# Tuning a nanobody against QueF, variant by variant

The starting design was a 125-residue nanobody modelled against QueF, the NADPH-dependent 7-cyano-7-deazaguanine reductase of a gammaproteobacterium. Every structure and binding outcome here was computed, and none was measured.

Target sequence: MDSHPLSLSIEPEEEADVTEELSTSLFRSLCPVTSQPDWATIYIRYKGNKINHKSLLKYLLSYRNHQGFHEECVERIFSDILQRIRIDELFVRANFLRRGGIEINPVRVTPGNSPEIIREIRQ

Starting nanobody: QVQLVESGGGSVQAGGSLRLSCAASGYTDFLENMGWFRQAPGKEREGVAALTVFNGSTYYADSVKGRFTVSLDNAKNTVYLQMNSLKPEDTALYYCAATDGIVVRRYGVPSYDYWGQGTQVTVSA

Predicted complex (target, then binder):
């Protein structure tokens, strides 16, 4: 019963290399056990070919009916971006809204990332 | 694609009130933040008040906290700034601004994508 995210919607901008910090609080997925909504803020920091922001939003919104654990969602977002966009450095974190007193903030980074960046995002 | 039009500016004596409106047009369903900025002559533009559309969370500059209120009417795609207890130092050109659902951040601070033309607020002593 899983919806599959629209990874093919992720598009680069033509001939642009950038360093950007992006976020969105419009992300939602479904708990695979309870089917209840899991709302999150997604943070993306990257260096590489500029990502088309509208295409990225369309992709992230496609998770609305995706059943996936929090860490699996972050792993998929990280992998899908790397497959679609030429990226030199990538950092992805999700801050899921607390439910039942549990806070889960999964992180994925490309090798060689700074521990300071990881600590900053987790805070 | 998204256009913002401010209204409600004008002249008022100190202690008075004004209500600014900002109507958003285009398809605005995925805007994340909307807010108000101001610029007095010879000064840099500064943030005044903002809200997050999804959950209604608000932010205010210290200089206006307790006097100004930002609110949203989703049915009209319109954000408001209620300005009470106005002071001469509130005199400025007031701008409405909004972010897309993907917020670009510079040094952690949101960069606003869409801007109105501005509406003048003048507060006389």
């Amino acid at each position: 019963m899983d919806s599959h995210p629209l990874s093919l919607s992720i598009e680069p901008e033509e001939e642009a290399d950038v360093t950007e910090e992006l976020s969105t609080s419009l992300f939602r997925s479904l708990c695979p056990v309870t089917s209840q909504p899991d709302w999150a803020t997604i943070y993306i920091r990257y260096k590489g070919n500029k990502i088309n922001h509208k295409s990225l939003l369309k992709y992230l919104l496609s998770y609305r009916n995706h059943q996936g654990f929090h860490e699996e969602c972050v792993e998929r977002i990280f992998s899908d971006i790397l497959q679609r966009i030429r990226i030199d450095e990538l950092f992805v974190r999700a801050n899921f809204l607390r439910r039942g007193g549990i806070e889960i903030n999964p992180v994925r980074v490309t090798p060689g990332n700074s521990p300071e960046i990881i600590r900053e995002i987790r805070q | 694609q998204v256009q913002l039009v401010e209204s409600g500016g004008g002249s008022v004596q100190a202690g008075g009130s004004l209500r600014l409106s900002c109507a958003a047009s285009g398809y605005t369903d995925f805007l994340e933040n909307m807010g108000w900025f101001r610029q007095a002559p010879g000064k840099e533009r500064e943030g005044v008040a903002a809200l997050t559309v999804f959950n209604g969370s608000t932010y205010y500059a210290d200089s206006v906290k307790g006097r100004f209120t930002v609110s949203l009417d989703n049915a009209k795609n319109t954000v408001y700034l209620q300005m009470n207890s106005l002071k001469p130092e509130d005199t400025a050109l007031y701008y409405c601004a909004a972010t897309d659902g993907i917020v670009v951040r510079r040094y952690g601070v949101p960069s606003y994508d869409y801007w109105g033309q501005g509406t003048q607020v003048t507060v006389s002593a």

Residues are numbered sequentially along each chain, without an antibody numbering scheme.

The nanobody's CDR3 lay along a target strand, with the backbones of Gly101, Val103 and Arg105 hydrogen bonding to the target's Thr24, Ser23 and Glu21, respectively. Its Ile102 nestled among the target's Leu22, Thr24 and helix residues His53, Leu56 and Leu57. From CDR1, Phe30 and Glu32 reached the target loop holding Ser25 and Leu26, while Phe54 in CDR2 rested against the target's Trp39.

A script chose the mutations. Each variant was compared with the parent, meaning the best design up to that point. Mutated residues always belong to the nanobody.

## 1. Val103 to Ile

Val103, in CDR3, paired its backbone with that of the target's Ser23. Predicted engagement of the target waned sharply with isoleucine there.

The backbone pairing survived, though the nanobody's Phe30 lost touch with the target's Leu26. Even one extra carbon may have shifted the fit, but the contacts hardly explained so large a drop.

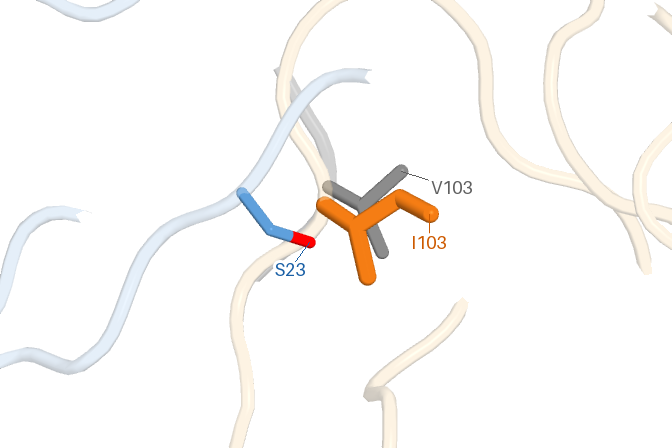
Val103 to Ile beside the target's Ser23, with the old side chain gray, the new one orange and the target blue. The close-ups each come from a single predicted structure, whose polar contacts are dashed; the text follows the consensus of the predictions, so the two can differ.

## 2. Val103 to Tyr

The same valine opposite the target's Ser23 became an aromatic residue. Binding was evaluated computationally for tyrosine, which hurt it badly.

The variant could not be placed reliably on the target. If isoleucine was already too large, a ring would presumably have crowded the paired strands further.

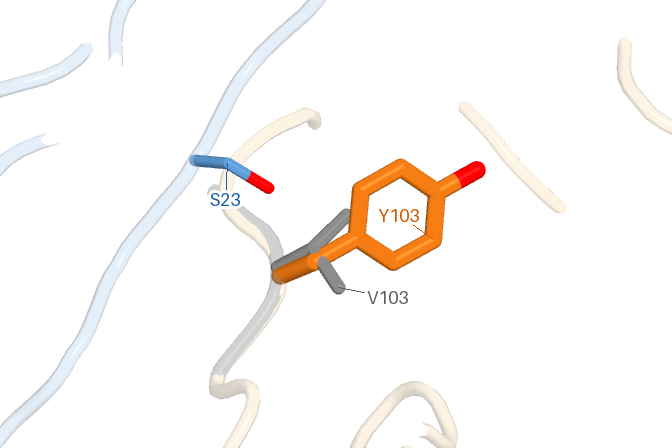
Val103 to Tyr, shown with the target's Ser23.

## 3. Glu32 to Leu

Glu32, in CDR1, lay against the target's Thr24 and Ser25, hydrogen bonding to both, including the Ser25 backbone. In simulations of the complex, the leucine variant bound far less favorably than the parent.

No trustworthy arrangement emerged. Leucine's side chain cannot form hydrogen bonds, so it probably left this polar patch without a partner.

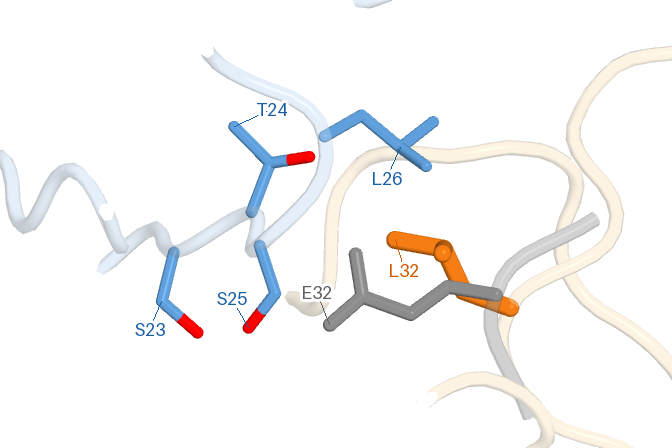
Glu32 to Leu near the target's Ser23, Thr24, Ser25 and Leu26.

## 4. Gly101 to His

Gly101, in CDR3, made a backbone hydrogen bond to the target's Thr24. Giving the binder a histidine there resulted in a large predicted loss of binding.

The binding geometry became uncertain. Glycine allows close approach and unusual backbone angles, and either might have mattered here.

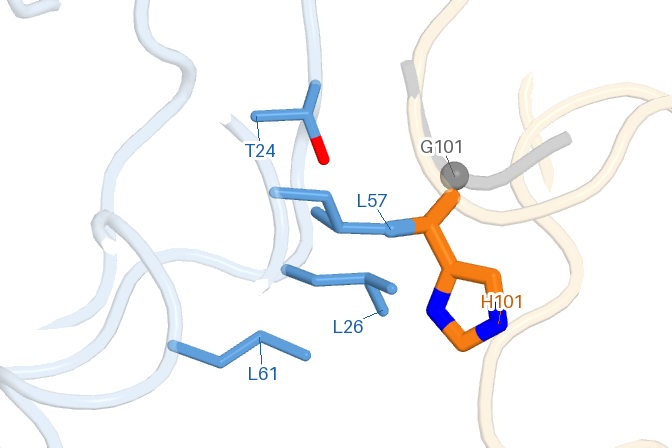
Gly101 to His among the target's Thr24, Leu26, Leu57 and Leu61.

## 5. Glu32 to Thr and Val104 to Asn

Glu32 bonded to the target's Thr24 and Ser25, while Val104 in CDR3 leaned on the target's Leu22. The double variant was predicted to be a much worse binder than the parent.

It found no convincing position on the target. Threonine removed a carboxylate and asparagine weakened a nonpolar surface, so either could have been responsible.

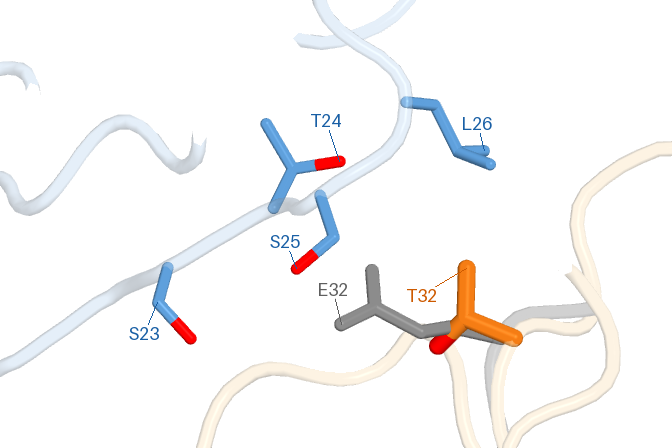
Glu32 to Thr, with the variant laid onto the earlier design's pose, near the target's Ser23 through Leu26.

## 6. Glu32 to Asp and Asn55 to Arg

This variant shortened the acid facing the target's Thr24 and Ser25 and replaced Asn55, a CDR2 residue with no consistent target contact. Modelled engagement intensified, and the variant became the parent.

Asp32 still touched the target's Ser25 and bonded to its backbone, but gave up Glu32's other interactions. Arg55 lay against Ser25 and hydrogen bonded to the target's Thr41 and the backbone of Asn95. Nearby, the nanobody's Phe54 traded the target's Trp39 for Leu26. Arginine's reach and hydrogen bond donors plausibly suited this polar surface, although neither mutation was tested alone.

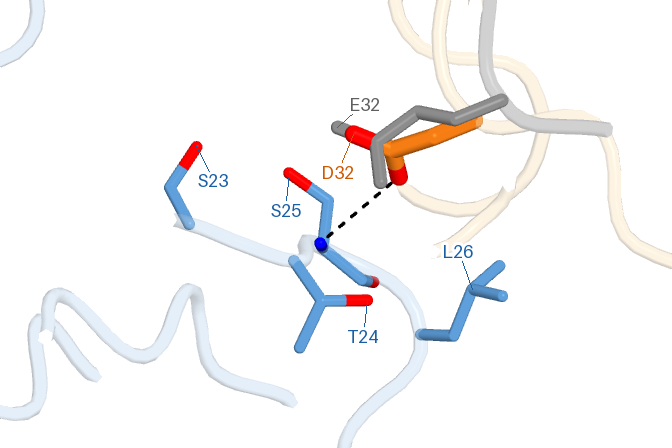
Glu32 to Asp beside the target's Ser23, Thr24, Ser25 and Leu26.

## 7. Asp32 to Arg

Asp32 sat against the target's Ser25 and accepted a hydrogen bond from its backbone. Arginine was evaluated in its place and severely hurt predicted binding.

The complex had no dependable geometry. A long, positive side chain cannot stand in for a carboxylate as an acceptor, which may explain the loss.

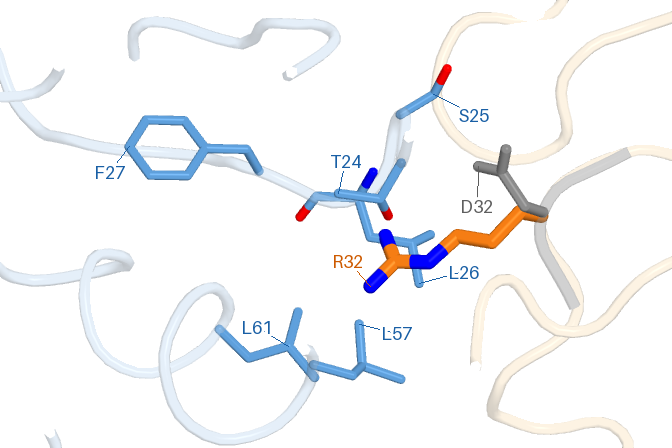
Asp32 to Arg, with the variant laid onto the earlier design's pose, near the target's Thr24 through Phe27, Leu57 and Leu61.

## 8. Val109 to Ile

Val109, in CDR3, had no lasting contact with the target. In simulations, the isoleucine variant bound about as favorably as the parent.

Isoleucine did not settle against the target either, so its extra carbon apparently had little to act on. The parent kept valine.

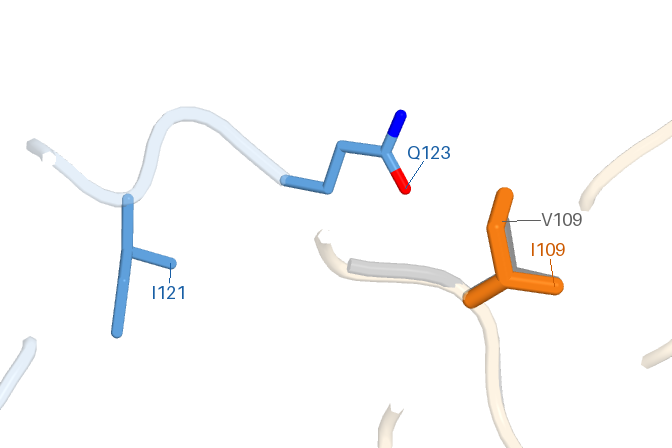
Val109 to Ile, shown with the target's Ile121 and Gln123.

## 9. Phe30 to Tyr and Arg105 to Lys

Phe30 rested on the target's Leu26 and Leu61. Arg105 paired with the backbone of the target's Glu21, lay along Glu21 and Ser23, and hydrogen bonded to Ser23. Taking on both mutations cost the binder much of its predicted binding.

Its placement was unresolved. Tyrosine might have pushed a hydroxyl against the leucines, while lysine kept the charge but lacked arginine's flat guanidinium group. Their effects could not be separated.

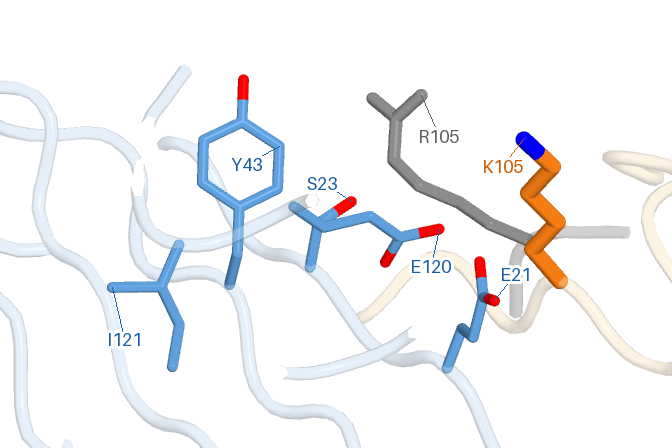
Arg105 to Lys near the target's Glu21, Ser23, Tyr43, Glu120 and Ile121.

## 10. Val104 to Arg

Val104 touched the target's Leu22. The arginine variant was a better binder than the parent in the models, and it was carried forward.

Arg104 kept Leu22 and also reached the target's His53. Its long stem probably replaced valine's nonpolar surface while extending to the helix. Elsewhere, Asp32 gained a hydrogen bond to the target's Thr24, and Arg55 added contact with the target's Ala40 and a further hydrogen bond to Asn95.

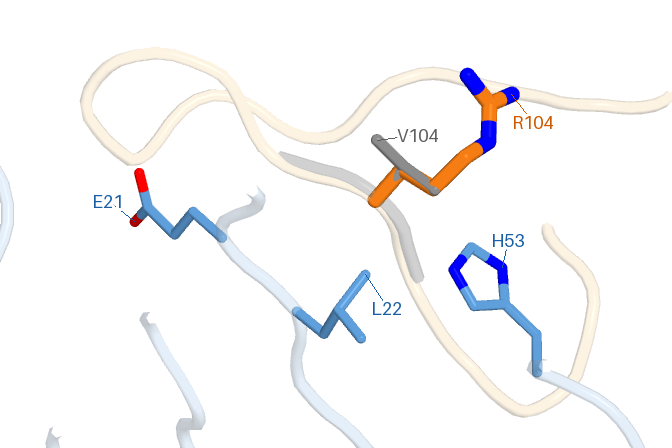
Val104 to Arg with the target's Glu21, Leu22 and His53.

## 11. Val103 to Ile

Val103 still paired with the backbone of the target's Ser23, now with Arg104 next door. Computed engagement waned steeply when it became isoleucine.

This time no reliable complex appeared. The changes around it had apparently made no room for a larger side chain.

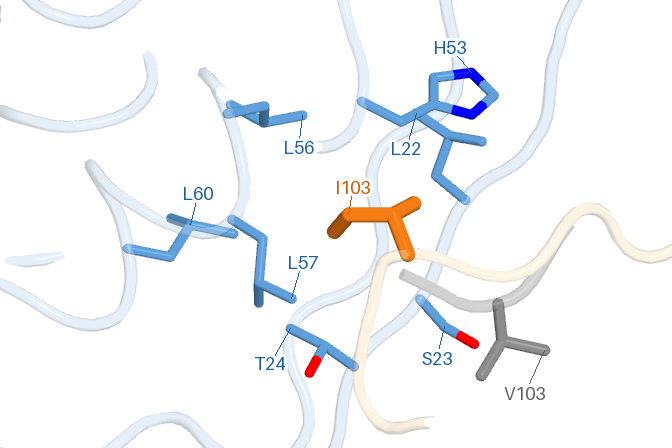
Val103 to Ile near the target's Leu22, Ser23, Thr24, His53, Leu56, Leu57 and Leu60.

## 12. Phe54 to Val

In the current parent, Phe54 touched both Leu26 and Trp39 of the target. Valine was evaluated there and helped predicted binding, making this variant the new parent.

Val54 retained both partners, and the nanobody's Tyr107 gained contact with the target's Arg119. A compact hydrophobic group seemed sufficient, and shedding the ring may have let the nanobody settle more comfortably.

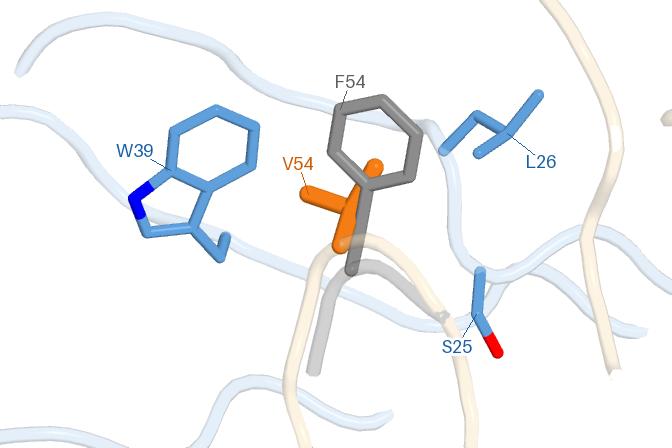
Phe54 to Val beside the target's Ser25, Leu26 and Trp39.

## 13. Asp32 to Glu and Arg105 to Lys

Asp32 bonded to the target's Thr24 and Ser25, and Arg105 to its Glu21 and Ser23. Both mutations preserved charge. In simulations, the variant bound far less favorably than the parent.

It had no well-defined position. Glutamate had been accommodated in the starting design, and lysine had already featured in a large loss. That cast suspicion on lysine without isolating it.

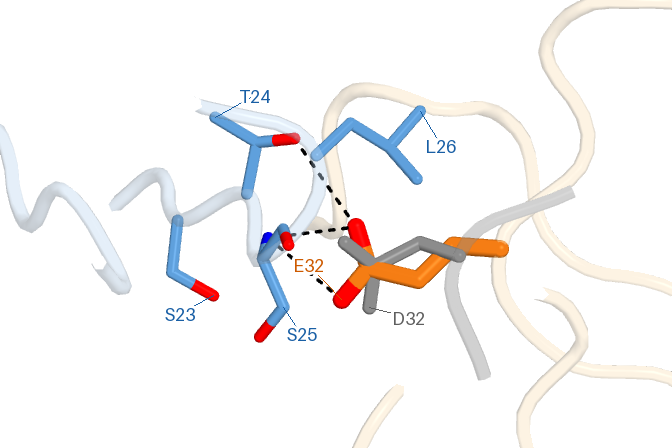
Asp32 to Glu near the target's Ser23, Thr24, Ser25 and Leu26.

## 14. Arg105 to Thr and Gly108 to Tyr

Arg105 lay along the target's Glu21 and Ser23, and by now the backbone of Gly108 in CDR3 also bonded to Glu21. Adopting this pair brought a heavy loss of predicted binding.

The models gave no credible complex. Threonine may have been too short to replace arginine, or tyrosine may have distorted the loop near Glu21.

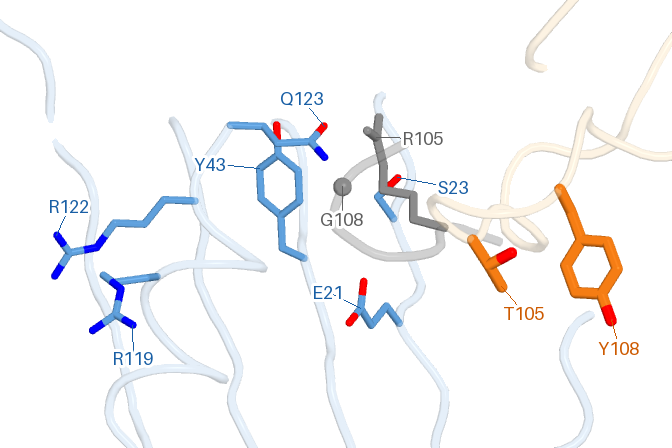
Arg105 to Thr and Gly108 to Tyr, with the target's Glu21, Ser23, Tyr43, Arg119, Arg122 and Gln123.

## 15. Val103 to Leu

Val103, paired with the target's Ser23, was replaced by a residue that branches farther from the backbone. This variant was expected to be a far worse binder than the parent.

Its orientation on the target remained doubtful. Like isoleucine and tyrosine, leucine is larger than valine, suggesting a tight size limit.

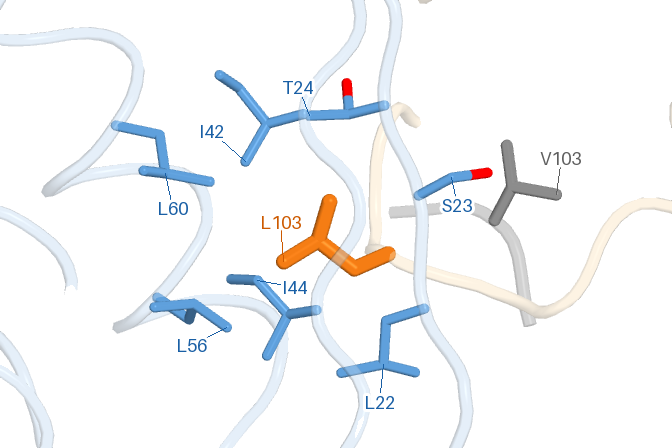
Val103 to Leu among the target's Leu22, Ser23, Thr24, Ile42, Ile44, Leu56 and Leu60.

## 16. Gly101 to Tyr and Arg106 to Lys

Gly101 bonded through its backbone to the target's Thr24, while Arg106 in CDR3 only grazed the target's Glu21. Predicted engagement fell away sharply.

Tyr101 kept the backbone bond and pressed against the target's Thr24, Leu26, Leu57, Leu60 and Leu61, while Lys106 remained peripheral. However, Arg55 lost a hydrogen bond to the target's Asn95, and Tyr107 left the target's Arg119. Given the histidine result, a ring at position 101 may have displaced the nanobody despite its new contacts, though lysine could also have contributed.

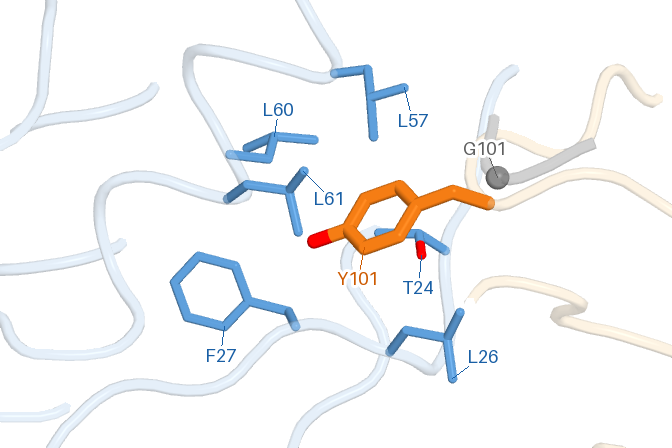
Gly101 to Tyr among the target's Thr24, Leu26, Phe27, Leu57, Leu60 and Leu61.

## 17. Leu31 to Ile and Arg105 to Leu

Leu31, in CDR1, just brushed the target's Leu26, and Arg105 held the target's Glu21 and Ser23. The combination was evaluated and greatly hurt modelled binding.

Ile31 stayed marginal. Leu105 preserved the backbone pairing and close contacts but lost the hydrogen bond to Ser23. Tyr107 also lost its backbone bond to Glu21 and its contact with the target's Arg119, and Arg55 lost a bond to the target's Asn95. Arginine's polar tip was probably missed, although this pair left the cause open.

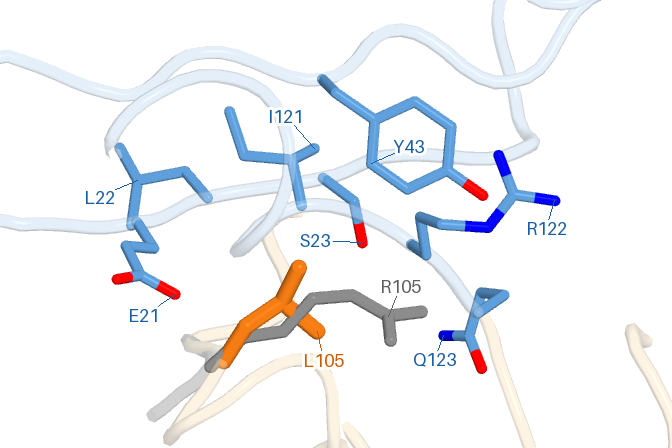
Arg105 to Leu near the target's Glu21, Leu22, Ser23, Tyr43, Ile121, Arg122 and Gln123.

## The resulting design

The best design was variant 12, which combined Glu32 to Asp, Phe54 to Val, Asn55 to Arg and Val104 to Arg. It was predicted to bind far better than the starting nanobody, with a confidently modelled interface.

Final nanobody: QVQLVESGGGSVQAGGSLRLSCAASGYTDFLDNMGWFRQAPGKEREGVAALTVVRGSTYYADSVKGRFTVSLDNAKNTVYLQMNSLKPEDTALYYCAATDGIVRRRYGVPSYDYWGQGTQVTVSA

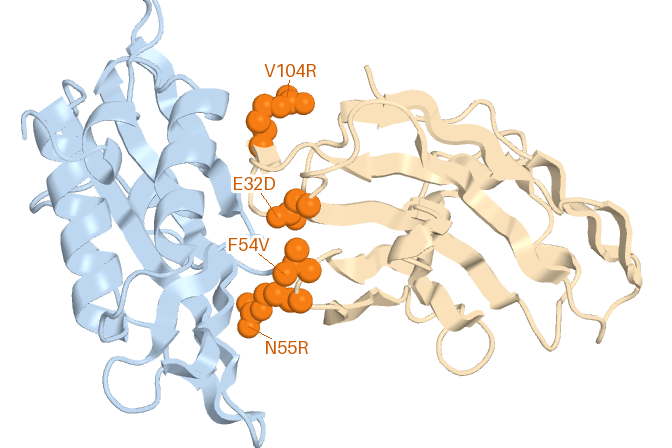
The whole final complex, with the target pale blue, the binder pale orange and side chains that differ from the start as orange spheres.

## What this target wants from a binder

The predictions favored a CDR3 that followed the target strand from Glu21 to Thr24, secured by backbone hydrogen bonds from binder positions 101, 103, 105, 107 and 108. Glycine at 101 and valine at 103 were preferred over every larger residue tried. Ile102, never mutated, supplied hydrophobic contact between the target's strand and helix. Arginine suited position 104, spanning the target's Leu22 and His53, and position 105, bonding to its Ser23.

In the other loops, the models favored an acid at 32 facing the target's Thr24 and Ser25, and a compact hydrophobic residue at 54 against its Leu26 and Trp39. Arg55, introduced together with Asp32, reached the target's Thr41 and Asn95, while Phe30 covered its Leu61.

The predictions argued against adding bulk at 101 or 103 and against removing the carboxylate at 32. They also discouraged replacing Arg105, even with lysine, though that position was only ever changed alongside another.